# Mutations in an antibody Fv modelled against a TACK group methyltransferase domain

A loop phenylalanine, the last of three in a row, lay at the centre of the binding site, surrounded by both antibody chains. The target was a methyltransferase domain-containing protein from the TACK group of archaea. All structures and all effects on binding described here came from computational prediction, and none was measured.

Target sequence: MYFPAEDTELLIKGIKGLRSLGRLLEIGVGSGKVLEASSQASIFCVGCDVDLAVLKLTASKSMPRTDLVCCDSANCFVDNSFDTIVFNPPYLPSEDIVDLTVDGGKEGVEVLFKFIKSSFRLMKRHGVILFISSSFANIEKVKKFIEENGLCCHIIAKEHFFFEDIYLFHCVKLL

Starting Fv: VH: EVQLVESGGGLVQPGGSLRLSCAASGFTLSSYYISWVRQAPGKGLEWVSVILPSGITLYADSVKGRFTISRHNSKNTLYLQMNSLRAEDTAVYYCARLDKSFDVWGQGTTVTVSS VL: DIVMTQSPSFLSASVGDRVTITCRASQGGNDDDFAWYQQKPGKAPKLLIYAADKLASGVPSRFSGSGSGTEFTLTISSLQPEDFATYYCQQIYPNKGVTFGQGTKLEIK

Heavy- and light-chain residues carry the prefixes H: and L:, and target residues carry none. Numbering is sequential along each chain. Each mutant was built from and compared with the baseline, the best design up to that point.

In the starting model, that central residue, Phe163, was enclosed by H:Tyr33, H:Val50, H:Leu52, H:Leu58, L:Ile92 and L:Val98. Its neighbour Phe162 met both chains. CDR-L1 faced the strand residue His160, while the heavy chain reached Met1, Tyr2, Leu92 and Phe136.

## L:I92F

The modelled interface deteriorated with L:I92F. In CDR-L3, L:Ile92 had rested against Phe162 and Phe163, whereas the mutant could not be placed reliably on the target. A rigid aromatic ring may have been too bulky for the space beside them. The starting design remained the baseline.

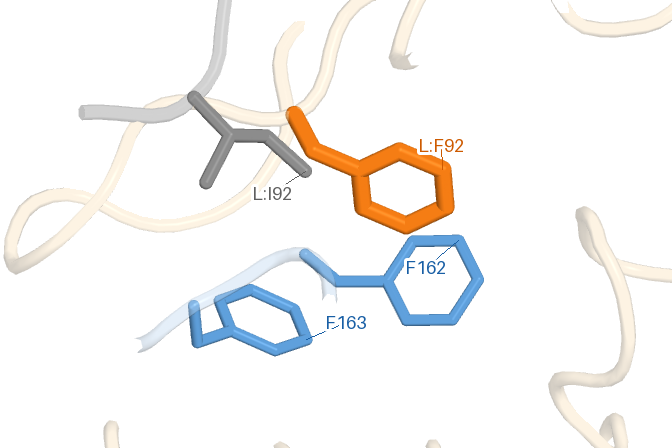
L:I92F beside Phe162 and Phe163, with the old side chain in gray, the new one in orange and target residues in blue. Only one of the repeated predictions is pictured each time, with dashes for its possible hydrogen bonds; the discussion ignores those that don't recur across predictions.

## H:S101G

H:S101G left the modelled interface essentially unchanged. Neither serine nor glycine at this CDR-H3 position made a persistent target contact. The Fv nevertheless moved: H:Tyr33 gained a hydrogen bond to Glu164, L:Pro94 exchanged His160 for Phe163, and the H:Leu52–Phe163 and H:Ile56–Leu92 contacts lapsed. These changes may have offset one another, and the mutation was not kept.

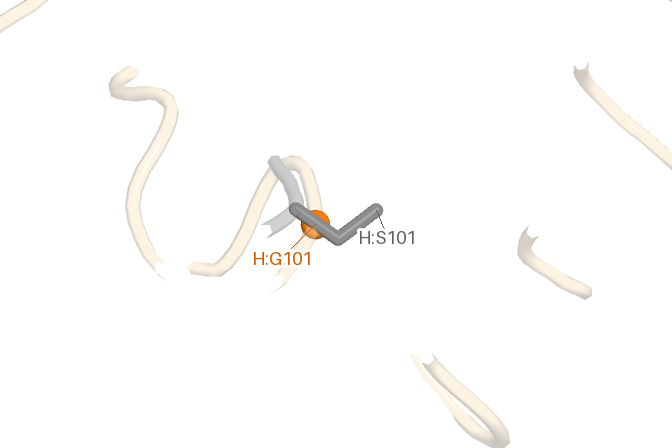
H:S101G with the old binder superposed on the new pose and no target residue near enough to draw.

## H:S54N

No appreciable change in the modelled interface followed H:S54N. The CDR-H2 serine had leaned against Tyr2, and the asparagine formed a hydrogen bond to it instead. A bond at the rim competes with water, which could explain the lack of benefit. Serine was retained.

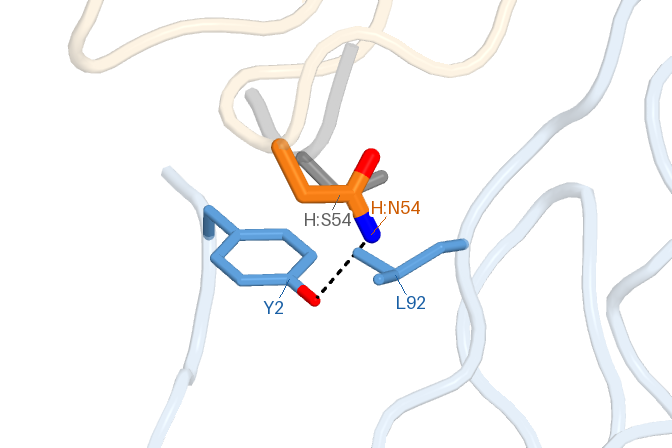
H:S54N with Tyr2 and Leu92 of the target.

## L:N30H

With L:N30H, the modelled interface held steady. Histidine lay against His160 as the CDR-L1 asparagine had done, and H:Leu52 lost contact with Phe163. The imidazole ring found no new partner, and the baseline stood.

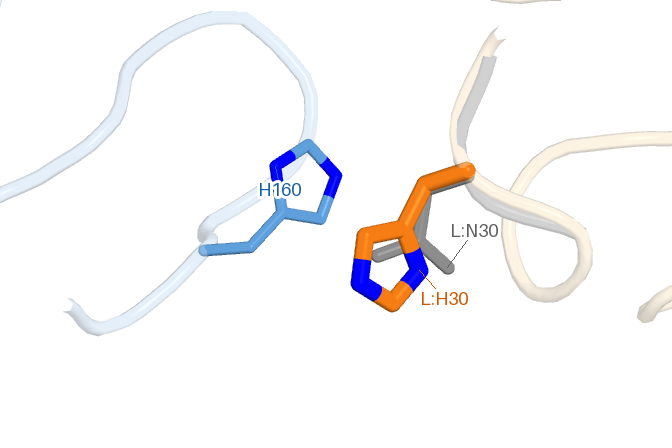
L:N30H next to His160.

## H:Y33D

H:Y33D caused the modelled interface to deteriorate. The CDR-H1 tyrosine had touched Tyr2, Phe162 and Phe163 and hydrogen-bonded to the Phe161 backbone. Aspartate kept only the Phe163 contact. H:Leu98 also reached Phe163, but L:Pro94 lost Glu164 and Asp165. A carboxylate is costly to bury beside aromatic rings, so the new charge may have been responsible. The mutant was discarded.

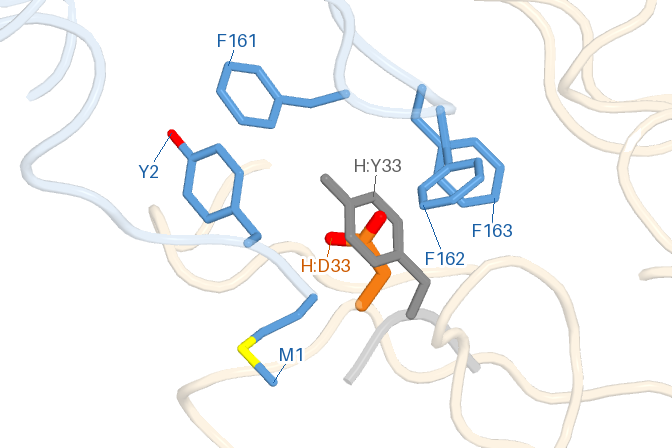
H:Y33D with Met1, Tyr2, Phe161, Phe162 and Phe163.

## L:I92L

Despite being a conservative exchange, L:I92L made the modelled interface deteriorate. Leucine still touched Phe162 and Phe163, but the Fv settled differently. It gained H:Ser31–Tyr2 and L:Pro94–Phe163 contacts and an H:Tyr33–Glu164 hydrogen bond, while losing H:Leu52–Phe163, H:Ile56–Leu92 and L:Asn30–His160. Together with L:I92F, this suggested that the β-branched shape of isoleucine mattered beyond its hydrophobicity. Isoleucine stayed.

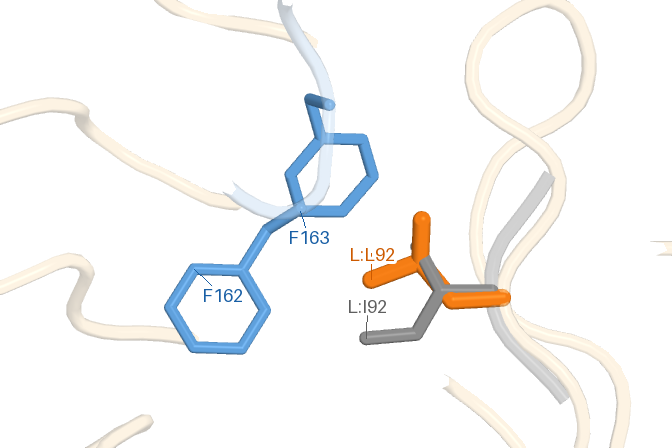
L:I92L beside Phe162 and Phe163, with the old binder superposed on the new pose.

## L:N95D

The modelled interface neither improved nor deteriorated appreciably with L:N95D. The CDR-L3 asparagine had hydrogen-bonded to the side chain and backbone of Ser135, touched Phe136 and shared a backbone hydrogen bond with Phe163. Aspartate held none of these consistently. The repositioned Fv also lost H:Tyr32–Met1, H:Leu52–Phe163 and L:Asp33–Phe162, while gaining the H:Tyr33–Glu164 bond and the L:Pro94–Phe163 contact. The contacts did not readily explain why so much loss was tolerated. The mutation was not adopted.

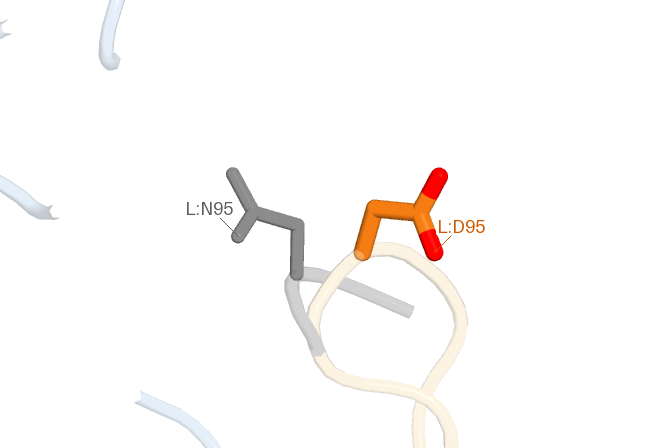
L:N95D with the old binder superposed on the new pose and no target residue within drawing range.

## L:D33L

L:D33L produced a severe deterioration of the modelled interface. In CDR-L1, L:Asp33 had hydrogen-bonded to His160 and lain against both His160 and Phe162. With leucine, no dependable binding orientation emerged. Leucine is similar in size but its side chain cannot hydrogen-bond, suggesting that a well-placed polar group helped to anchor the light chain. Aspartate was kept.

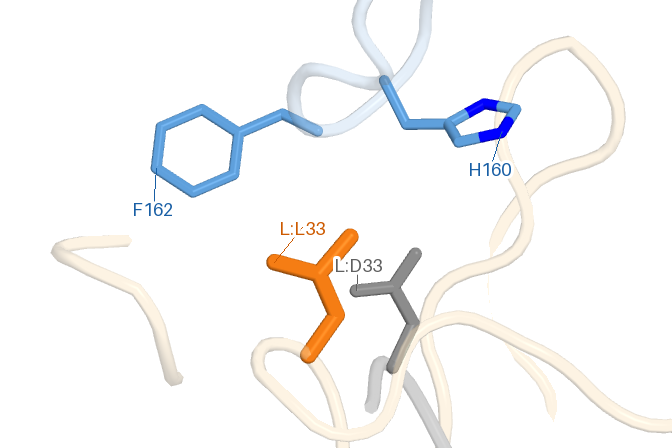
L:D33L with His160 and Phe162.

## H:S31V

H:S31V made no real difference to the modelled interface. The CDR-H1 serine had only grazed Met1 and Tyr2. Valine formed a backbone-to-backbone hydrogen bond with Tyr2, which did not directly involve its side chain, while the H:Leu52–Phe163 and L:Pro94–Asp165 contacts disappeared. The baseline was not replaced.

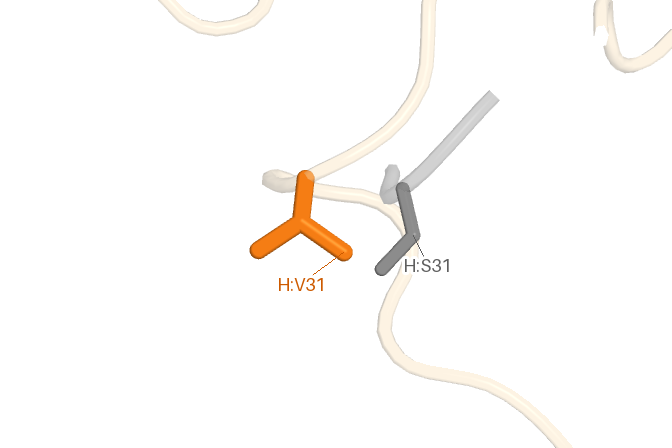
H:S31V, with no target residue close enough to be shown.

## H:I56T

After H:I56T, the modelled interface was much as before. The CDR-H2 isoleucine had touched Leu92 and Phe136, and the smaller, more polar threonine kept only Phe136. The contact with Leu92 therefore seemed to contribute little. Isoleucine was retained.

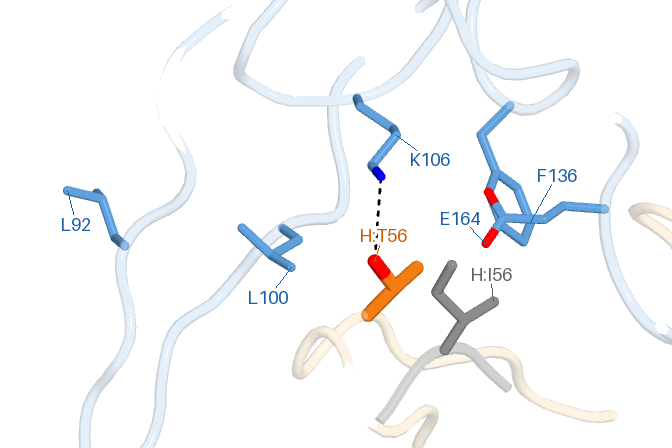
H:I56T with the target's Leu92, Leu100, Lys106, Phe136 and Glu164.

## L:N30Y

The modelled interface improved with L:N30Y. Tyrosine preserved the asparagine's contact with His160 and added a hydrogen bond to Asp165, although L:Pro94 lost Glu164 and Asp165. Since histidine had brought no gain here, a ring alone appeared insufficient. The longer reach of the phenolic hydroxyl probably let tyrosine bridge the two strand residues. This mutant became the baseline.

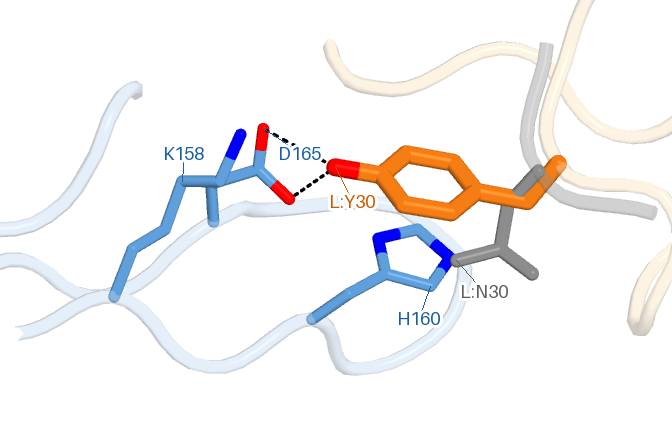
L:N30Y with Lys158, His160 and Asp165.

## L:D33E

Under L:D33E, the modelled interface deteriorated sharply. Glutamate kept the hydrogen bond to His160 and the contacts with His160 and Phe162. It even added a bond to the Phe162 backbone, and H:Ser31 gained contact with Met1. The contacts thus did not account for the result. Taken with L:D33L, it suggested a need for both the polarity and the short length of aspartate. The L:N30Y baseline stood.

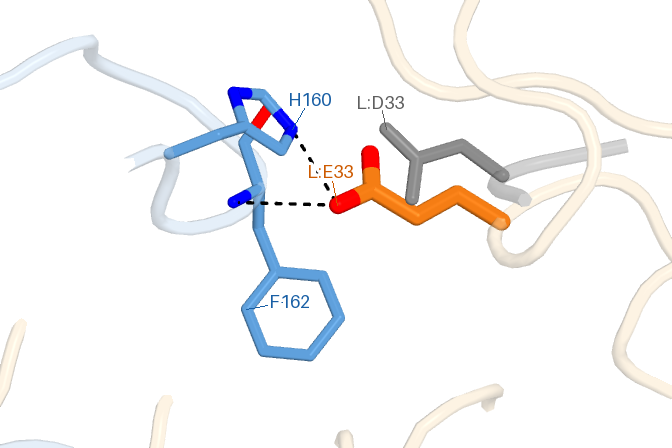
L:D33E beside His160 and Phe162.

## H:Y33S

H:Y33S left the modelled interface about level with the baseline. Tyrosine had bonded to the Phe161 backbone and touched Phe162 and Phe163. Serine merely brushed Phe163, which H:Leu98 now also contacted. The ring thus seemed dispensable, pointing to charge as the likelier problem in H:Y33D, although the two mutants had different baselines. Tyrosine was retained.

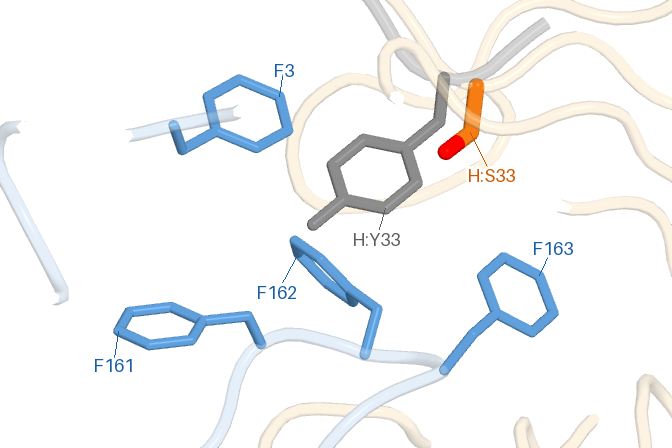
H:Y33S with Phe3, Phe161, Phe162 and Phe163.

## L:P94V

L:P94V improved the modelled interface. In the baseline, this CDR-L3 proline touched only His160, whereas valine lay against Phe163, Glu164 and Asp165. Its branched side chain, perhaps helped by a less constrained backbone, appeared to fit this stretch better and restored contacts lost with L:N30Y. The mutation was carried forward.

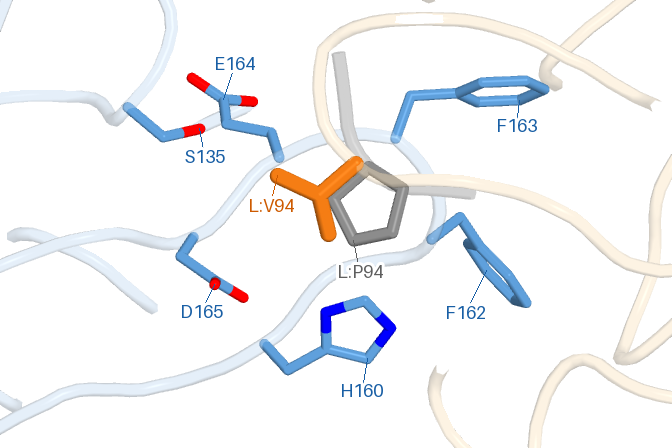
L:P94V with Ser135, His160, Phe162, Phe163, Glu164 and Asp165.

## Final design

The best design combined L:N30Y and L:P94V. Its modelled interface was greatly improved over the start, although predicted with only moderate confidence. In this model, L:Tyr30 hydrogen-bonded to Lys158 as well as Asp165.

Final Fv: VH: EVQLVESGGGLVQPGGSLRLSCAASGFTLSSYYISWVRQAPGKGLEWVSVILPSGITLYADSVKGRFTISRHNSKNTLYLQMNSLRAEDTAVYYCARLDKSFDVWGQGTTVTVSS VL: DIVMTQSPSFLSASVGDRVTITCRASQGGYDDDFAWYQQKPGKAPKLLIYAADKLASGVPSRFSGSGSGTEFTLTISSLQPEDFATYYCQQIYVNKGVTFGQGTKLEIK

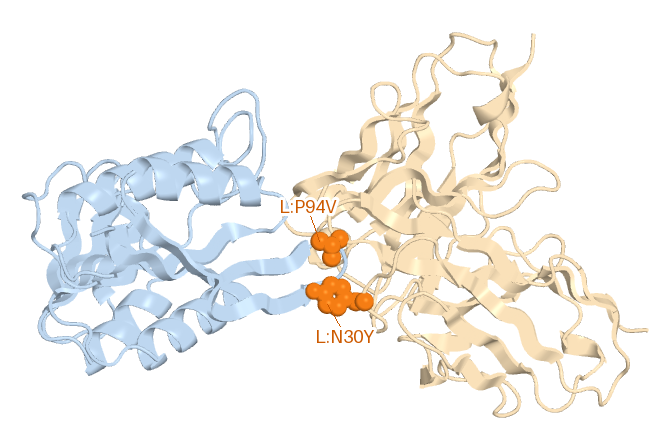
The final complex, with the target in pale blue, the binder in pale orange and side chains that differ from the start as orange spheres.

## Preferences of the site

The predictions favored a hydrophobic pocket around Phe162 and Phe163, with isoleucine at L:92. H:Val50, H:Leu58, H:Leu98 and L:Val98 also lined it but were not varied. Along the adjoining strands, they favored a short carboxylate at L:33 for His160, a long, hydroxyl-bearing aromatic at L:30 to span His160 and Asp165, and a compact branched residue at L:94 against Phe163 to Asp165.

The substitutions tried at H:31, H:54, H:56, H:101 and L:95 offered no predicted gain, nor did serine at H:33. The models argued against negative charge at H:33, a bulkier or differently branched residue at L:92, and a nonpolar or longer side chain at L:33, even one that made additional hydrogen bonds.